Target, bacterial small ribosomal subunit protein uS5: MVDADYIEDRFIEEIEAEENLPFFEKVLYINRVTKVVKGGKKLGFSALVVVGDRNGKVGIGMSKAAEVPQAMTKAIEYAKKHLEEVPISGSTVLYPLTARFCASRIIIKPASSGTGIIAGGPVRAVLAAAGIKDAVCKSSGSNNCINVVKATMAALGKMRAISERHKIRKELQKESLDA

Starting design, a 71-residue minibinder: DEMEEIANELFLELIKAQDDPELFFSTGEKIMQFFLERGQEGYIKDTLQMMLRYDPKKGREVFREFLRRNQ

The two are predicted to dock like this:
């Protein structure tokens, strides 16, 4: 007979010792995958997750394992190791963004405070994990979840590059005017 | 094995509930009860981990209530 206090202390301590900081984590899908191996078929799972700190860092991860919890854990660990930084303006994106991944195309537009994230589920999850609270998005082409999510990540990646070019351009203009 | 297949089906049901917090935690409780009755401590820990990742405060509350009910 298992003592309830023992289980509570042991399980929670073990799990919390493994967790560093609260992260936004959401499973975007889990799919069964099947391998044909010598002697039969072997079942496994593929998990696609998004993680973020809701403060400009977001990552996605995709992993496979024999069991659902293992696939999730591997995907989350991968996502946490591959975070992208996204410069945000208060609650929204800095610029209108467009990007493509394979046959999926995404458009992300800034929106005023209180608008919320108007997007399909996977896109909304990525933006929420990054800390974006207001945006209007459209997707076109393929609705494949991984491609849509990768297109979204690509669009957000462009925001950092655009922001850096804007800073450089302003510095050059200021130097010219001061001359 | 049969228990592994059942466990994976139950975890898929839990993930399907992730957009409804009330359903998520009620499903998690039922899953933990199922595994407790079958001595599957590892799957209880897996379920708890999923609940704590989902909402640490509520996950602890639900787990403590689960333990209290089964003592």
């Amino acid at each position: 007979m298992v003592d309830a206090d023992y289980i509570e202390d042991r399980f929670i301590e073990e799990i919390e010792a493994e967790e560093n900081l609260p992260f936004f984590e959401k499973v975007l899908y889990i799919n069964r995958v099947t391998k044909v191996v010598k002697g039969g078929k072997k079942l496994g799972f593929s998990a696609l997750v998004v993680v973020g700190d809701r403060n400009g860092k977001v990552g996605i991860g995709m992993s496979k394992a024999a069991e659902v919890p293992q696939a999730m854990t591997k995907a989350i660990e991968y996502a946490k190791k591959h975070l992208e930084e996204v410069p945000i303006s208060g609650s929204t994106v800095l610029y209108p963004l467009t990007a493509r991944f394979c046959a999926s195309r995404i458009i992300i537009k800034p929106a005023s405070s209180g608008t919320g994230i108007i997007a399909g589920g996977p896109v909304r999850a990525v933006l929420a994990a990054a800390g974006i609270k207001d945006a209007v998005c459209k997707s076109s082409g393929s609705n494949n979840c991984i491609n849509v999510v990768k297109a979204t990540m690509a669009a957000l990646g462009k925001m950092r590059a655009i922001s850096e070019r804007h800073k450089i351009r302003k510095e050059l203009q200021k130097e010219s005017l001061d001359a | 094995d049969e228990m592994e297949e059942i466990a994976n089906e139950l975890f898929l049901e839990l993930i399907k509930a992730q957009d409804d917090p009330e359903l998520f935690f009620s499903t998690g409780e039922k899953i933990m009860q199922f595994f407790l009755e079958r001595g599957q401590e590892g799957y209880i820990k897996d379920t708890l981990q999923m609940m704590l990742r989902y909402d640490p405060k509520k996950g602890r509350e639900v787990f403590r209530e689960f333990l209290r009910r089964n003592q």

The site spans a target helix bearing Ile7, Phe11 and Ile15, and a neighbouring nonpolar surface that includes Val27, Ile30, Phe45, Val68, Pro69 and Met72. Charged target residues, many of them glutamates, lie around both. All structures here are computed, so every binding effect is a prediction rather than a measurement. Each variant is compared with the parent sequence, the best design up to that point.

Leu12Phe replaces a leucine in binder helix 1 that rests against target Ile30 and Val68. The predicted effect on binding is negative. No reliable bound arrangement emerges, so the new contacts are unknown. A rigid aromatic ring may be too bulky for the space that leucine fills.

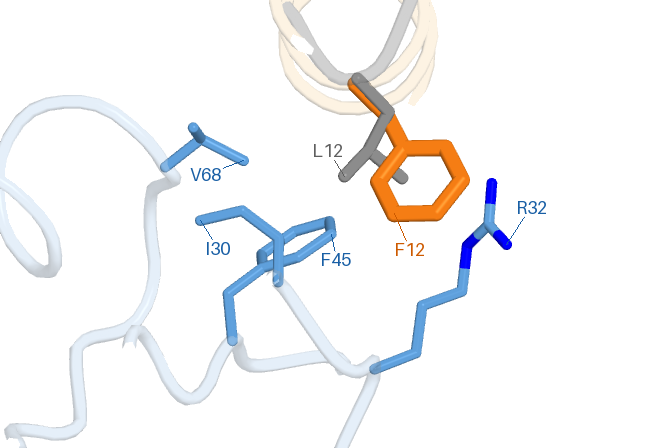
Leu12Phe beside target Ile30, Arg32, Phe45 and Val68, with the old side chain gray, the new one orange and target residues blue. These views use one predicted model apiece and draw its polar contacts as dashes; some don't hold up in repeat predictions, and the text doesn't count them.

Asp46Val replaces an aspartate in binder helix 3 that lies against target Pro69. The variant is predicted to bind about as well as the parent sequence. Valine also meets Pro69, while binder Ile15 loses target Met72 and binder Tyr43 loses its hydrogen bond to target Glu67. Any benefit from a nonpolar neighbour for the proline may be offset by these losses.

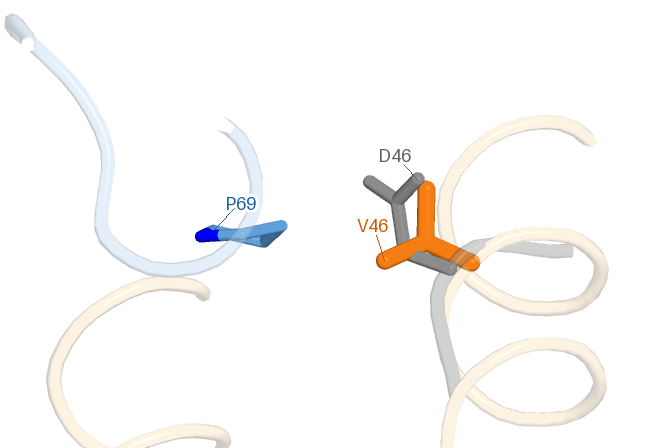
Asp46Val beside target Pro69.

Leu48Tyr alters a helix 3 leucine that contacts target Phe11, Ile12 and Ile15. One would expect this variant to bind about as tightly as the parent sequence. Tyrosine retains only Ile15, and polar contacts shift elsewhere, with binder Arg60 taking over a salt bridge to target Glu19 from binder Arg53. The larger ring seems to be accommodated without improving the fit.

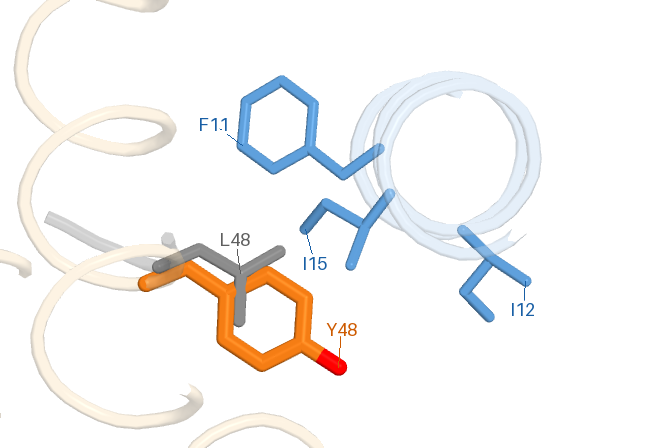
Leu48Tyr beside target Phe11, Ile12 and Ile15.

Lys45Glu reverses the charge of a helix 3 lysine that pairs with target Glu14 and also touches target Phe11 and Ile15. In the prediction, the binder appears to hold the target about as tightly. Its pose shifts, and the glutamate keeps Phe11 and pairs with target Arg10, but sits close to the like-charged Glu14. With both charges nearby on the target, one ion pair probably substitutes for another.

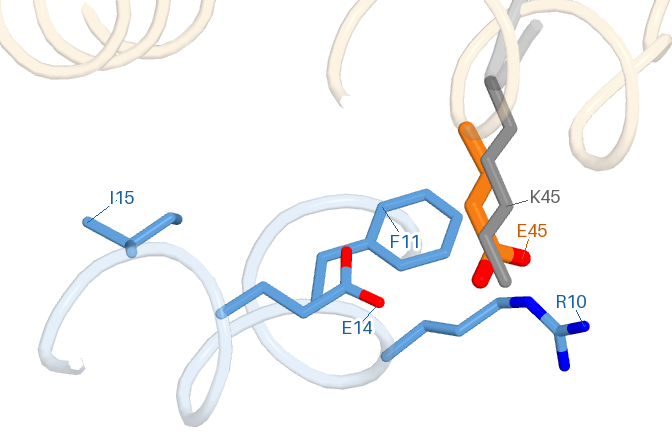
Lys45Glu beside target Arg10, Phe11, Glu14 and Ile15.

Gln49Arg replaces a helix 3 glutamine in contact with target Ile15. Binding is expected to hold steady. Arginine keeps that contact and forms salt bridges with target Glu18 and Glu19, while binder Arg53 loses its bridge to target Glu25. That loss, and the cost of drawing charged groups out of water, may cancel the gain.

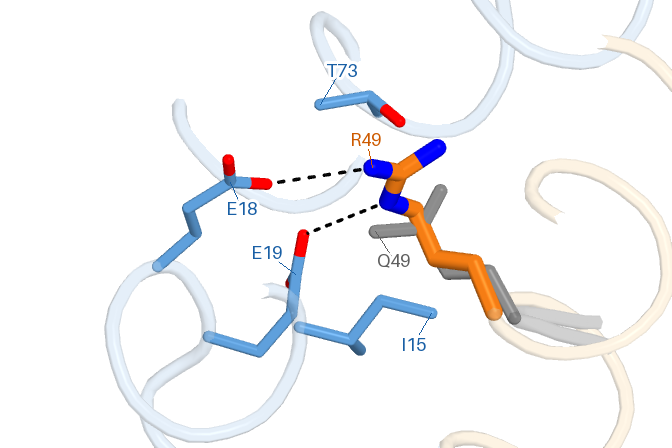
Gln49Arg beside target Ile15, Glu18, Glu19 and Thr73.

Arg60Asp replaces an arginine in binder helix 4 that pairs with target Glu16. The predicted outlook is neutral. The short aspartate only grazes target Ile12, and the salt bridge disappears along with some contacts elsewhere, suggesting that this ion pair contributes little.

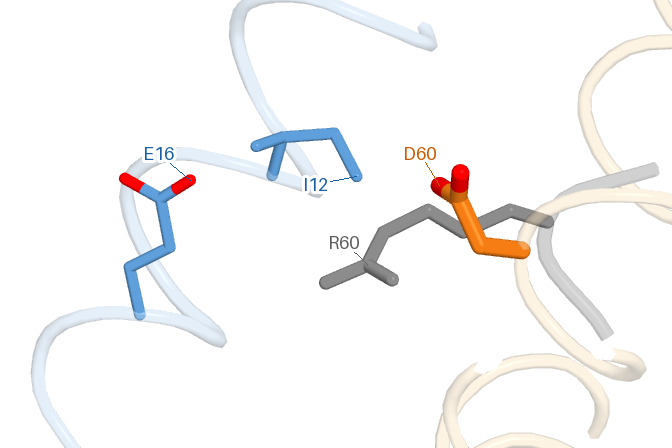
Arg60Asp beside target Ile12 and Glu16.

Glu5Gln removes the charge from a helix 1 residue paired with target Arg32. The variant is computed to bind about as well. Glutamine finds no lasting partner on the target, so this salt bridge also seems dispensable, perhaps because water solvates the separated charges well.

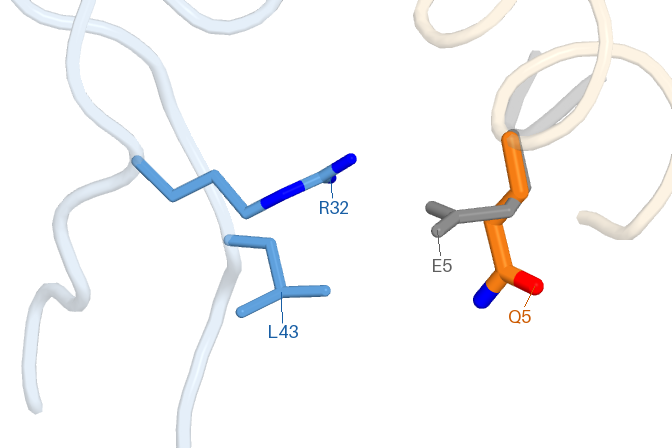
Glu5Gln beside target Arg32 and Leu43.

Asp1His changes the binder's N-terminal residue, which has no persistent contact with the target. One would expect binding as tight as that of the parent sequence. Histidine likewise stays clear of the target, which probably explains the indifference.

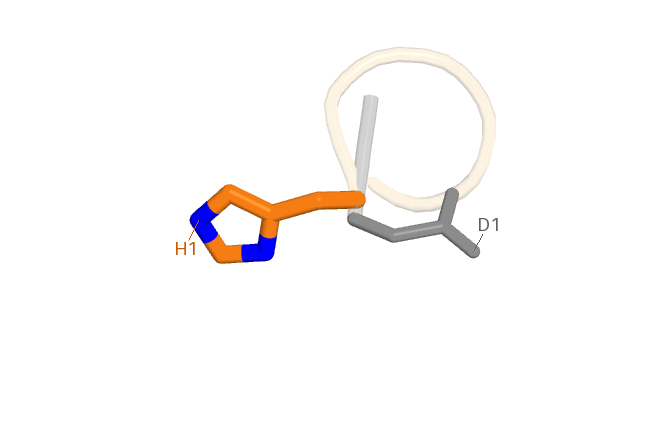
Asp1His, with no target residue near enough to draw.

Arg53Ser shortens a helix 3 arginine that forms salt bridges with target Glu19 and Glu25, hydrogen-bonds to target Thr73 and lies along target Ile76. With this replacement, the modelled binder appears to bind less tightly. It cannot be placed on the target with confidence. Serine lacks both the charge and the long aliphatic stem, and either or both may be needed. None of the replacements so far is carried forward.

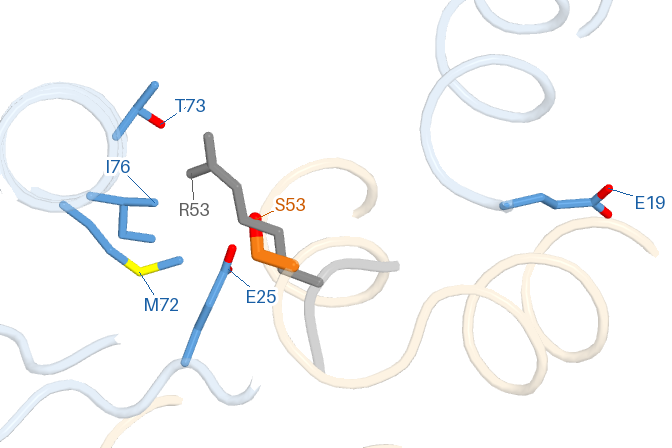
Arg53Ser beside target Glu19, Glu25, Met72, Thr73 and Ile76.

Glu4Arg reverses the charge of a helix 1 glutamate that sits against target Glu67, itself negative. Binding is expected to rise. Arginine keeps the contact and forms a salt bridge, although binder Asn8 and Tyr43 lose touch with Glu67. The likely advantage is that a single replacement both removes a repulsion and adds an attraction. Glu4Arg enters the parent sequence.

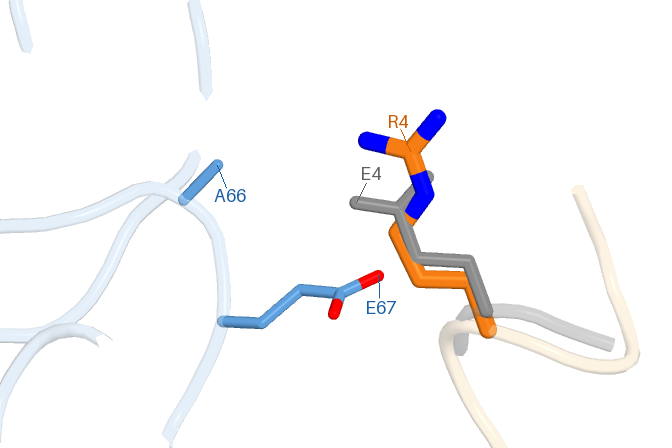
Glu4Arg beside target Ala66 and Glu67.

Tyr54Lys replaces a helix 3 tyrosine that makes no sustained contact with the target. The predicted effect is positive. Lysine makes none either, though binder Tyr43 regains its hydrogen bond to target Glu67. Added positive charge might suit this glutamate-rich site from a distance, but direct contacts at position 54 do not explain the result. Tyr54Lys is also carried forward.

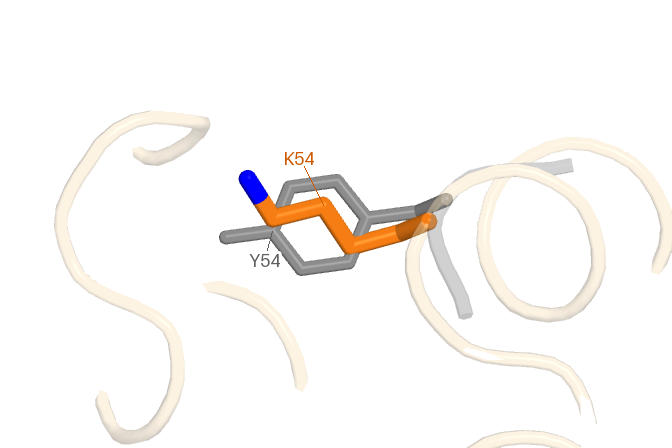
Tyr54Lys, with no target residue near enough to draw.

Glu41Val replaces a helix 3 glutamate that pairs with target Arg10 and touches target Phe11. The variant is predicted to bind better. Valine gives up the salt bridge and nestles among target Val2, Tyr6 and Phe11. Binder Leu36 now reaches target Val2 and Asp3, and binder Ile44 reaches target Ile7, while binder Lys45, Leu48 and Gln49 lose target Ile15. Burying nonpolar surface near the target's N-terminus is probably worth more than the ion pair. Glu41Val joins the parent sequence.

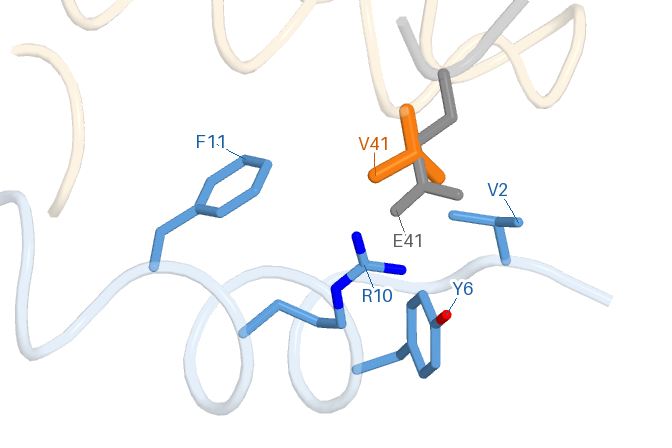
Glu41Val beside target Val2, Tyr6, Arg10 and Phe11.

Ile15Thr replaces an isoleucine in binder helix 1 that contacts target Val27, Ile30 and Met72. One would expect this variant to bind more weakly than the parent sequence. Threonine keeps Val27 and Ile30 but loses Met72, and new hydrogen bonds elsewhere do not compensate. Its hydroxyl is probably ill suited to these nonpolar surroundings.

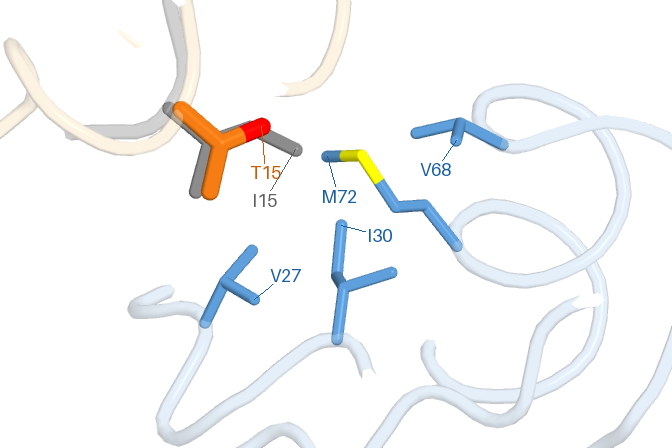
Ile15Thr beside target Val27, Ile30, Val68 and Met72.

Ile15Val shortens the same isoleucine, again starting from contacts with target Val27, Ile30 and Met72. In the prediction, the binder appears to bind about as tightly. Valine keeps all of these partners, and the changes elsewhere match those seen with threonine. Because valine and threonine are similar in shape, the comparison points to polarity, more than size, as threonine's drawback. The parent sequence retains isoleucine.

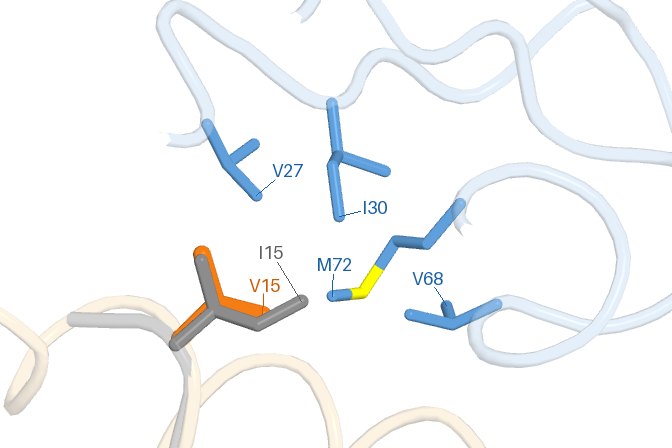
Ile15Val beside target Val27, Ile30, Val68 and Met72.

Asn8Glu replaces a helix 1 asparagine that contacts target Phe45 and Val68 and hydrogen-bonds to the Val68 backbone. Binding is expected to fall sharply. Glutamate keeps Phe45 and gains a salt bridge with target Arg32, but loses Val68 entirely, and the binder's hold on target Glu67 loosens. The new ion pair seems a poor substitute for the backbone hydrogen bond, which asparagine's short amide is well placed to make.

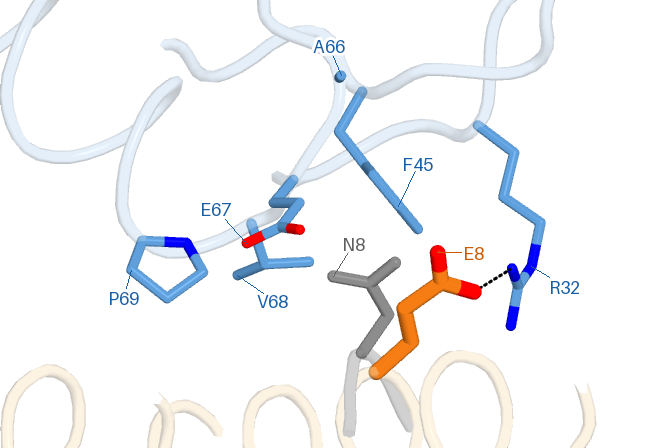
Asn8Glu beside target Arg32, Phe45, Ala66, Glu67, Val68 and Pro69.

Asn8Lys puts the opposite charge in place of the same asparagine, the partner of target Phe45 and Val68. The predicted outlook is strongly negative. Lysine also keeps Phe45 and loses Val68, and it lies near the like-charged target Arg32. New hydrogen bonds from binder Arg4 and Asp46 do not make up the difference. Since either charge fares poorly, the likely common cause is the loss of asparagine's close fit and backbone hydrogen bond. Asn8 is retained.

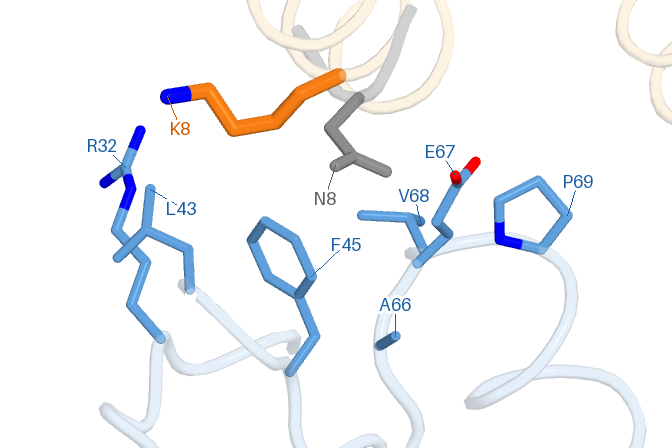
Asn8Lys beside target Arg32, Leu43, Phe45, Ala66, Glu67, Val68 and Pro69.

The best design overall combines Glu4Arg, Glu41Val and Tyr54Lys. It is predicted to bind far better than the starting design, and its interface is modelled with confidence.

Final sequence: DEMREIANELFLELIKAQDDPELFFSTGEKIMQFFLERGQVGYIKDTLQMMLRKDPKKGREVFREFLRRNQ

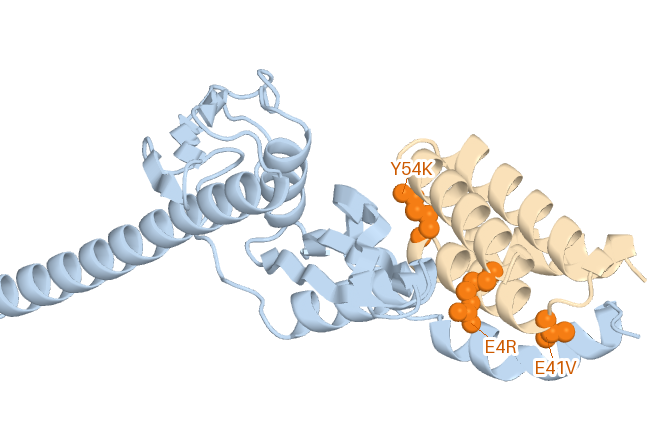
The final complex, with the target pale blue, the binder pale orange and side chains that differ from the start shown as orange spheres.

For this target, the predictions favor a binder whose helix 1 fits closely against the surface around target Val68. That means asparagine at position 8 for the backbone hydrogen bond, leucine at 12 against target Ile30 and Val68, and isoleucine or valine at 15 against target Val27, Ile30 and Met72. On helix 3, they favor valine at 41 among target Val2, Tyr6 and Phe11, and arginine at 53, which in the final design lies along target Ile76 and pairs with target Glu25 and Glu77. Arginine is also preferred at position 4, opposite target Glu67, as is lysine at 54, for less certain reasons.

Binder positions 1, 5, 45, 46, 48, 49 and 60 tolerate the replacements tried, and an extra salt bridge does not by itself improve predicted binding. The predictions advise against a negative charge at position 4, a long charged side chain at 8, an aromatic ring at 12, a polar side chain at 15 and a short, uncharged one at 53.